# Editing a nanobody against an ABM domain-containing protein

The target is an ABM domain-containing protein from Bacillales.

Target sequence: MFVKVYQYHIQKNKVDEYLAIQEKASEIYGRHLDFHTMYLNSKDDATKWIEISRYKDENEYQKSMDMINQQEEIQELFKAFQSLLVTDKSEISEEDFIEKKEKYTF

Starting nanobody, numbered sequentially along the chain: EVQLVESGGGLVQAGGSLRLFCAASGFTVSTSNIAWLRQAPGKRREWVALIWVTGGTSYADSVKDRFTISRDNAKNTVSLQMNSLKPEDTAIYFCARIRGLYFSLWGQGTQVTVSS

Structure prediction before any mutation:
Amino acid sequence: MFVKVYQYHIQKNKVDEYLAIQEKASEIYGRHLDFHTMYLNSKDDATKWIEISRYKDENEYQKSMDMINQQEEIQELFKAFQSLLVTDKSEISEEDFIEKKEKYTF
Amino acid sequence: EVQLVESGGGLVQAGGSLRLFCAASGFTVSTSNIAWLRQAPGKRREWVALIWVTGGTSYADSVKDRFTISRDNAKNTVSLQMNSLKPEDTAIYFCARIRGLYFSLWGQGTQVTVSS
Repeated sequence: MFVKVYQYHIQKNKVDEYLAIQEKASEIYGRHLDFHTMYLNSKDDATKWIEISRYKDENEYQKSMDMINQQEEIQELFKAFQSLLVTDKSEISEEDFIEKKEKYTF
Repeated sequence: EVQLVESGGGLVQAGGSLRLFCAASGFTVSTSNIAWLRQAPGKRREWVALIWVTGGTSYADSVKDRFTISRDNAKNTVSLQMNSLKPEDTAIYFCARIRGLYFSLWGQGTQVTVSS
């Protein structure tokens, strides 16, 4: 599995709007990709979020993103999302991983 | 190697003009969403101009009608024409690639200083 991890900070009173933006973005992504995403809010910092997205194939991900980025709908969501970031913590970290093993009991 | 490199920064008098360039290597600007951002001393990095694959553009209110973003596919560059410059436009200017909702690739930045 190809895995992308993002870290960002969302204004405390904007969580519902943030989740709505992510729902709309997931609908657009889902037209082109199979994926699994978790949105994690830090227990120690209510503004801090981790987004973990898993994709089956990196090459198909890159091709599908070229299609997704052409859509005007994603452009408006980009601007909306950027406006929700905490002003002095508006930088987003990104790191890519290869999933080697998954284990769970449920 | 995938890379963005900014150039064209410098010192300019208030009311003057300056053109910044963002050169891409390892990918093509014609199929990419590209932004110009700036970071003033003690401030957060903020986007000021966006150019979409579709050819559409977006501008921050603070620079609207003064700045123009454009793409040169033959040179594989994106440029920012900055007119009617003000001291508050003083910042390090960055170009970045947009993927989905996020900025995914950054240049090192170029300094713009506007003197009164």

All structures and effects described here come from computational prediction, and real binding may differ.

## CDR3 and CDR2 against the target's helices

The first candidate, L101M, is expected to reduce affinity sharply. Leu101 in the nanobody's CDR3 rests against the target's Leu77 and Phe81, while its backbone hydrogen-bonds to Gln82. Methionine keeps all this and also reaches the target's Ile21, Ala25 and Phe78, though the binder's Leu50 loses touch with target Lys79. The contacts do not readily explain the result; perhaps this hydrophobic site prefers a compact, branched side chain to a long, flexible one.

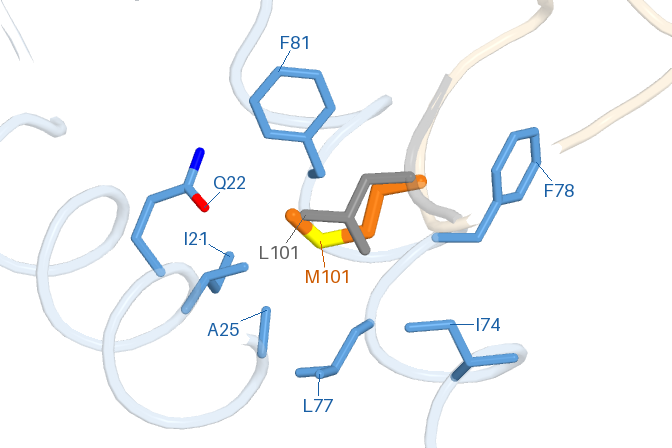
L101M near the target's Ile21, Ala25, Leu77, Phe78 and Phe81, with the old side chain in gray, the new one in orange and target residues in blue. Each close-up shows one of several predicted models, with close polar atoms joined by dashes; only those that persist from model to model count as bonds in the text.

S58D is expected to enhance affinity. Ser58 in CDR2 only grazes the target's Lys79, whereas aspartate settles against it and forms a salt bridge. Placing a negative charge beside that positive side chain is the likely source of the gain, and this candidate becomes the parent sequence.

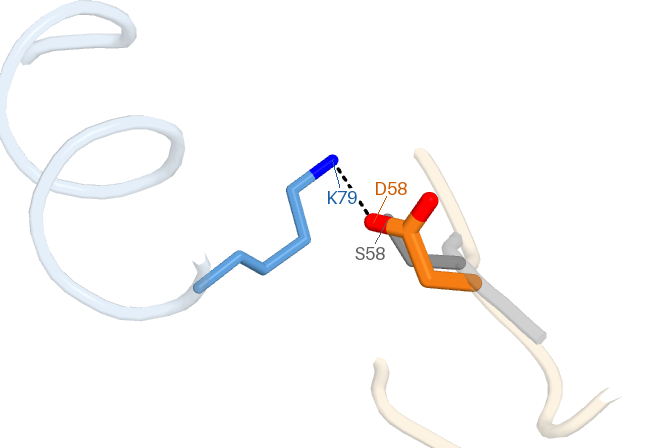
S58D beside the target's Lys79.

For I98F+G100A+L101F+S104E, all in CDR3, the prediction is a large drop in affinity. The edited positions keep their partners, and Phe101 adds contacts with the target's Ile21 and Phe78. Elsewhere, however, hydrogen bonds disappear: from the binder's Asn33 and Arg99 to the backbone at target Asn69 and Gln62, and from its Tyr102 to target Gln22. The added bulk may shift the loop, but no single edit can be blamed.

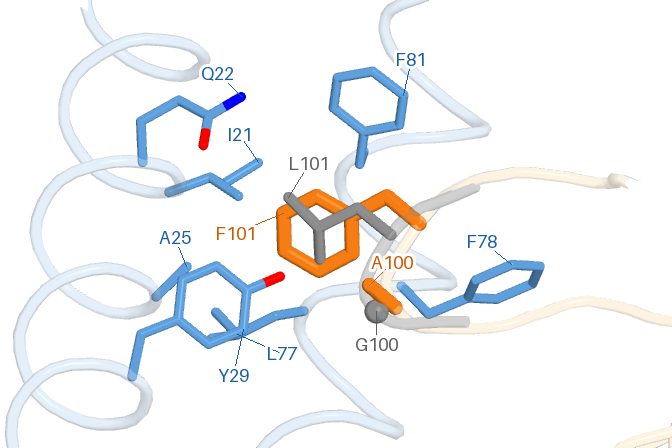
L101F and G100A with the target's Ile21, Ala25, Tyr29, Leu77, Phe78 and Phe81.

L50E+D58E+R99T+G100I is expected to weaken binding greatly. The model cannot place this nanobody with confidence, so only the parent's contacts offer clues. Glutamate puts a charge where the binder's Leu50 lay against target Phe78, threonine replaces an arginine bonded to target Gln62 and Asp66, and isoleucine adds bulk where Gly100 bonded to target Asn69 through its backbone. Any of these could contribute, as could the longer acid at 58.

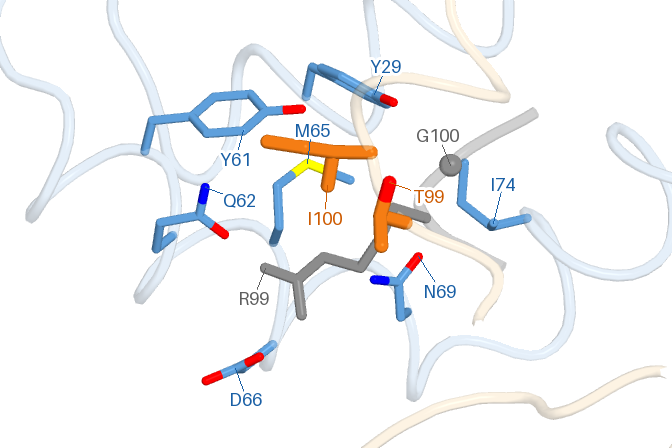
G100I and R99T laid onto the parent's pose, near the target's Tyr29, Gln62, Met65, Asp66 and Asn69.

With V53I, expected affinity stays about the same. Val53 in CDR2 leans on the target's Gln70, and the slightly larger isoleucine touches Asn69 as well. Extra hydrocarbon against these polar residues seems to offer little, and the parent keeps valine.

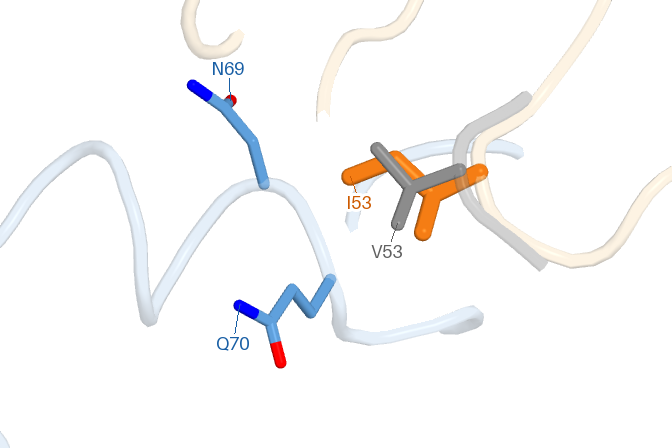
V53I next to the target's Asn69 and Gln70.

R99I leaves predicted affinity essentially unchanged. Arg99 in CDR3 hydrogen-bonds to the target's Gln62, forms a salt bridge with Asp66 and lies against Met65. Isoleucine retains only the Met65 contact, while the binder's Ser104 picks up a hydrogen bond to target Glu94. Arginine's polar bonds may be worth little, or their loss may be offset. The edit is not carried forward.

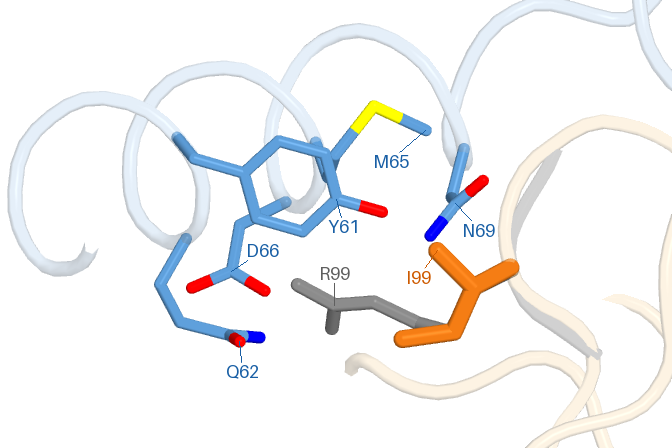
R99I with the target's Tyr61, Gln62, Met65, Asp66 and Asn69.

A steep loss of affinity is expected from L101S. Serine preserves the backbone bond to the target's Gln82 and the contact with Phe81, but no longer reaches Ala25 or Leu77. The binder's Val53 also parts from target Gln70. A small polar residue probably leaves this hydrophobic site underfilled. Taken with the methionine result, this suggests that position 101 needs a particular shape as well as a nonpolar side chain.

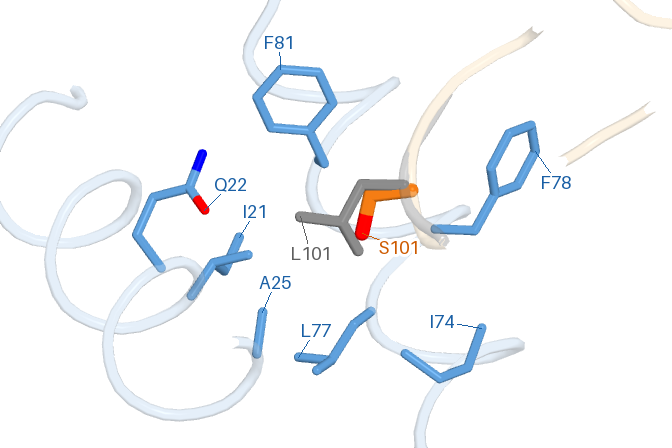
L101S among the target's Ile21, Ala25, Leu77, Phe78 and Phe81.

## The surface around target Phe78 and the neighboring strands

The candidate W52Q+R99Y+G100M+L101Y is expected to bind far more weakly. No reliable binding arrangement emerges for it. In the parent, Trp52 of CDR2 spreads across the target's Gln75, Phe78 and Lys79, a surface that glutamine is unlikely to cover. In CDR3, methionine and tyrosine enlarge positions 100 and 101 just as Arg99 is replaced. Lost packing and crowding are both plausible, and their effects cannot be separated.

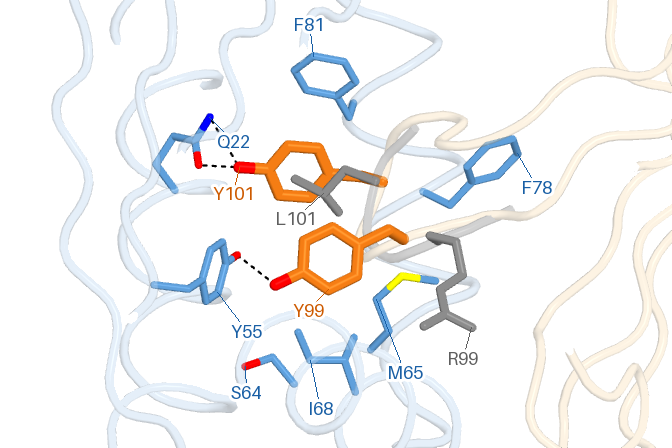
L101Y and R99Y with the target's Gln22, Met65, Ile68, Phe78 and Phe81.

N33T+W52Q cuts expected affinity substantially. In CDR1, threonine trades Asn33's hydrogen bond to the backbone of target Asn69 for a bond and packing with Gln75. The binder's Gln52 also touches Gln75, but gives up tryptophan's contacts with target Phe78 and Lys79. Its neighbor Leu50 loses those same partners, and the framework's Arg45 loses a salt bridge to target Glu91. Uncovering Phe78 looks costly, although neither edit is tested alone.

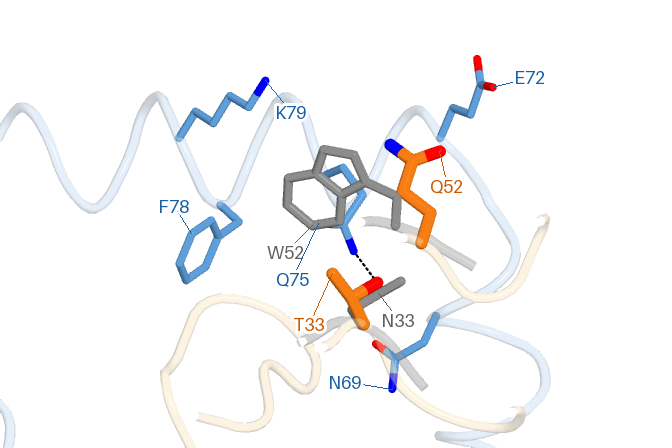
W52Q and N33T with the target's Asn69, Gln75, Phe78 and Lys79.

Affinity is expected to rise with L50Y+Y102F. In CDR2, Tyr50 meets the target's Phe78 and Lys79 as leucine did, now with a broad aromatic ring. In CDR3, Phe102 gives up tyrosine's hydrogen bonds to target Gln22 and Glu51, keeps its contacts with Tyr6, Tyr8 and Phe81, and adds Ile92. Nonpolar packing may matter more than the hydroxyl at this aromatic site on the target's strands, but the gain belongs to the pair. Both edits join the parent sequence.

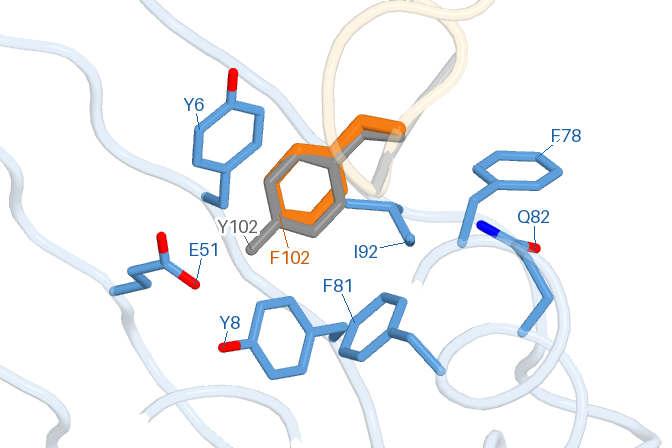
Y102F among the target's Tyr6, Tyr8, Glu51, Phe81 and Ile92.

## Polar contacts near target Asn69 and Glu72

G56K+G100S is expected to make little difference to affinity. Gly56 in CDR2 has no consistent partner; lysine forms salt bridges with the target's Glu72 and Glu76, but also approaches the positively charged Lys79. In CDR3, Ser100 keeps the backbone bond to target Asn69 and adds a hydrogen bond to Tyr29, while the binder's Arg99 comes away from target Met65. Gains and costs may cancel, and the parent stays as it is.

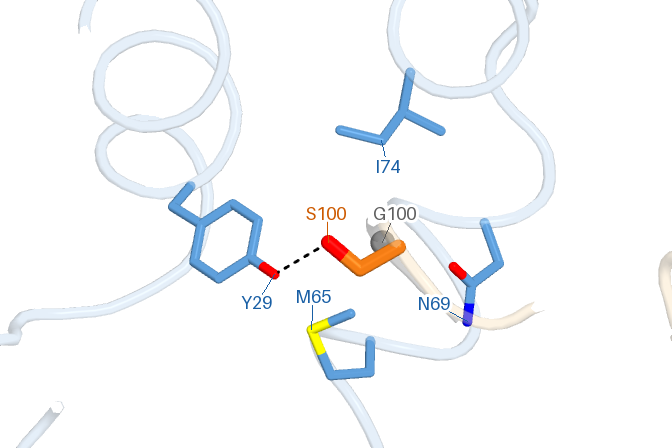
G100S near the target's Tyr29, Met65, Asn69 and Ile74.

N33G+V53T+I98L+G100I should, by prediction, reduce affinity severely. Where this nanobody would sit is uncertain. Glycine removes the side chain with which Asn33 bonded to the backbone of target Asn69, while the edits at 53 and 98 alter residues that touched target Gln70 and Phe78. Isoleucine at 100 again accompanies an unresolved complex, which hints at limited room there, though it has only appeared alongside other edits.

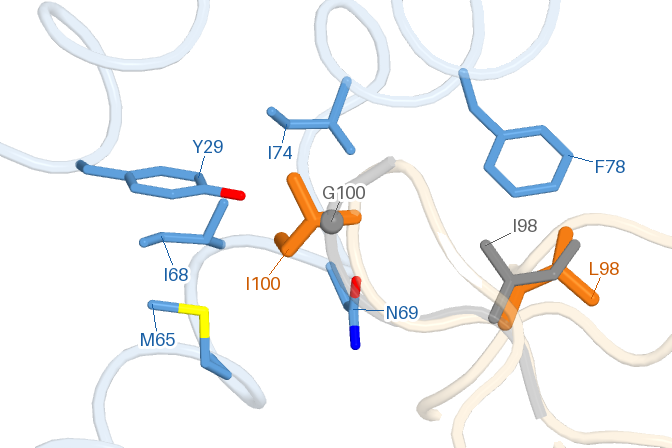
G100I and I98L with the target's Tyr29, Asn69, Ile74 and Phe78.

The combination T54N+G56K+R99N+G100S is expected to enhance affinity. The binder's Lys56 again pairs with target Glu72 and Glu76, close to Lys79, and Ser100 now both bonds to and rests against target Tyr29. Asn99 exchanges arginine's contacts with target Gln62, Met65 and Asp66 for hydrogen bonds to Tyr61 and Asn69. Position 54 in CDR2 stays peripheral, brushing target Glu72 and Gln75 instead of Gln70 and Gln75.

Since G56K+G100S alone was neutral, one or both asparagines appear to make the difference, possibly in concert with that pair. The contacts point more toward Asn99, but do not prove it. All four edits enter the parent sequence.

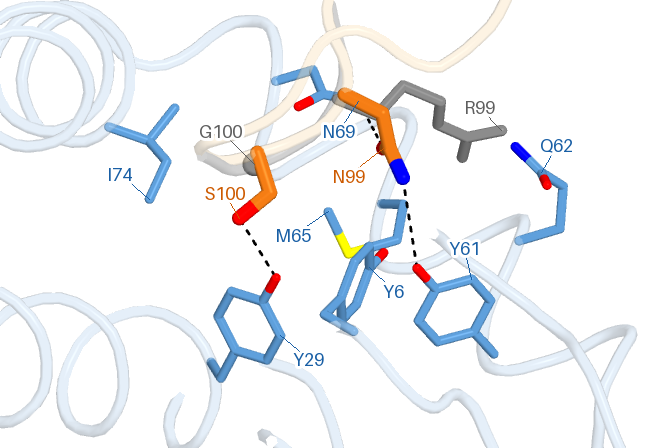
R99N and G100S with the target's Tyr29, Tyr61, Gln62, Met65 and Asn69.

No appreciable change in affinity is expected from K56R. Arginine keeps the salt bridge to the target's Glu76, replaces the one to Glu72 with packing, and adds a hydrogen bond to Gln75. It remains near the like charge of target Lys79. Either basic residue seems to suit this acidic patch, and lysine is retained.

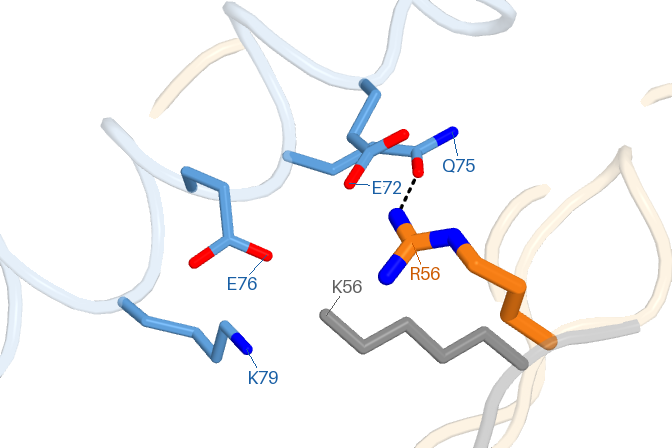
K56R with the target's Glu72, Gln75, Glu76 and Lys79.

## CDR1 and the central packing

N33Y+S100G is expected to lower affinity considerably. The binder's Tyr33 bonds to the target backbone at Asn69 and Gln71 and presses against Asn69, Ile74 and Gln75, while Gly100 gives up serine's contacts with target Tyr29. CDR3 gains some contacts elsewhere, but Lys56 loses its salt bridge to target Glu72 and Asn99 its bond to target Tyr61. Earlier parents managed with glycine at 100, so the bulky tyrosine may be displacing the interface, though the edits are not separated.

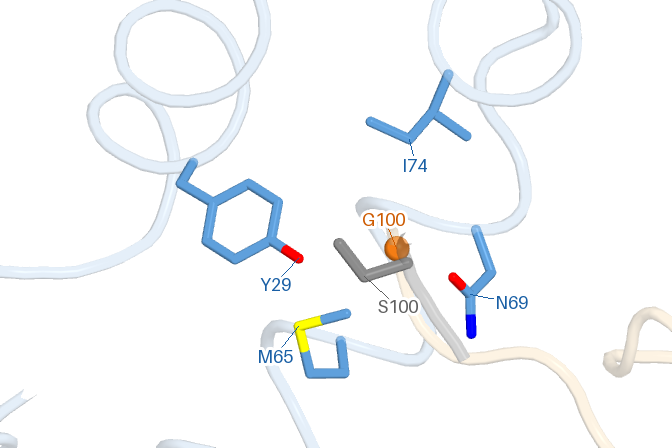
S100G beside the target's Tyr29, Met65, Asn69 and Ile74.

With W52T+D58E+L101Y+F103I, expected affinity falls a long way. The prediction does not settle on a dependable complex. Threonine and isoleucine replace the binder's Trp52 and Phe103, aromatic rings that both contacted target Phe78. Glutamate lengthens the partner of target Lys79, and tyrosine puts a large ring with a hydroxyl where leucine met target Leu77 and Phe81. Disrupted central packing is a plausible cause, and none of these edits is kept.

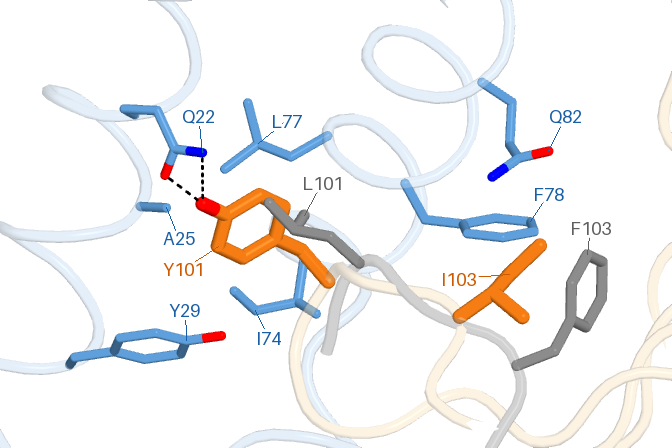
L101Y and F103I with the target's Gln22, Ala25, Leu77, Phe78 and Gln82.

## What this target wants from a binder

The best design carries L50Y+T54N+G56K+S58D+R99N+G100S+Y102F. Its modelled interface is confident, and it is expected to bind much more strongly than the starting nanobody.

Final sequence: EVQLVESGGGLVQAGGSLRLFCAASGFTVSTSNIAWLRQAPGKRREWVAYIWVNGKTDYADSVKDRFTISRDNAKNTVSLQMNSLKPEDTAIYFCARINSLFFSLWGQGTQVTVSS

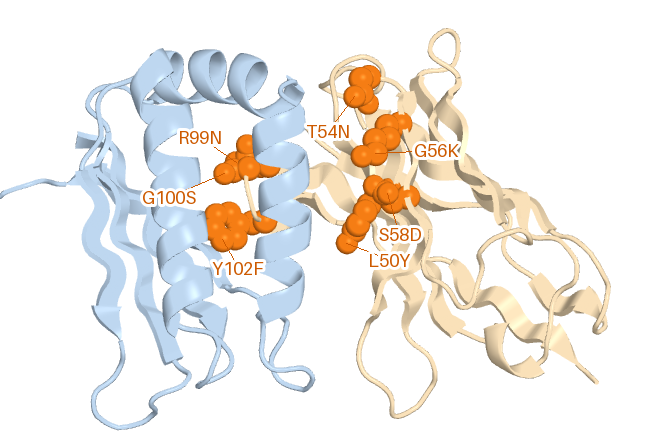
The whole final complex, with the target in pale blue, the binder in pale orange and side chains that differ from the start as orange spheres.

The predictions favor a hydrophobic center built around the target's Phe78 and Phe81. The binder's Tyr50, Trp52, Ile98 and Phe103 cover Phe78, its Leu101 meets target Leu77 and Phe81, and its Phe102 reaches the target's Tyr6, Tyr8 and Ile92. Leucine at 101 has the most direct support, since both methionine and serine sharply reduce predicted affinity on their own.

Around that center, the predictions favor matched charges and short polar side chains. Aspartate at binder position 58, facing target Lys79, is the one gain traced to a single edit. Lysine or arginine at 56 suits the target's Glu72 and Glu76, although its separate benefit is unproven. The binder's Asn33, Asn99 and Ser100 supply hydrogen bonds around target Asn69, with the latter two also reaching Tyr61 and Tyr29, respectively.

The predictions argue against replacing the binder's Leu101 and, on evidence from combined edits only, against shrinking Trp52, swapping out Asn33 or putting a bulky residue at 100. Extra contacts alone are a poor guide: several candidates touch more of this target and are still expected to bind it less well.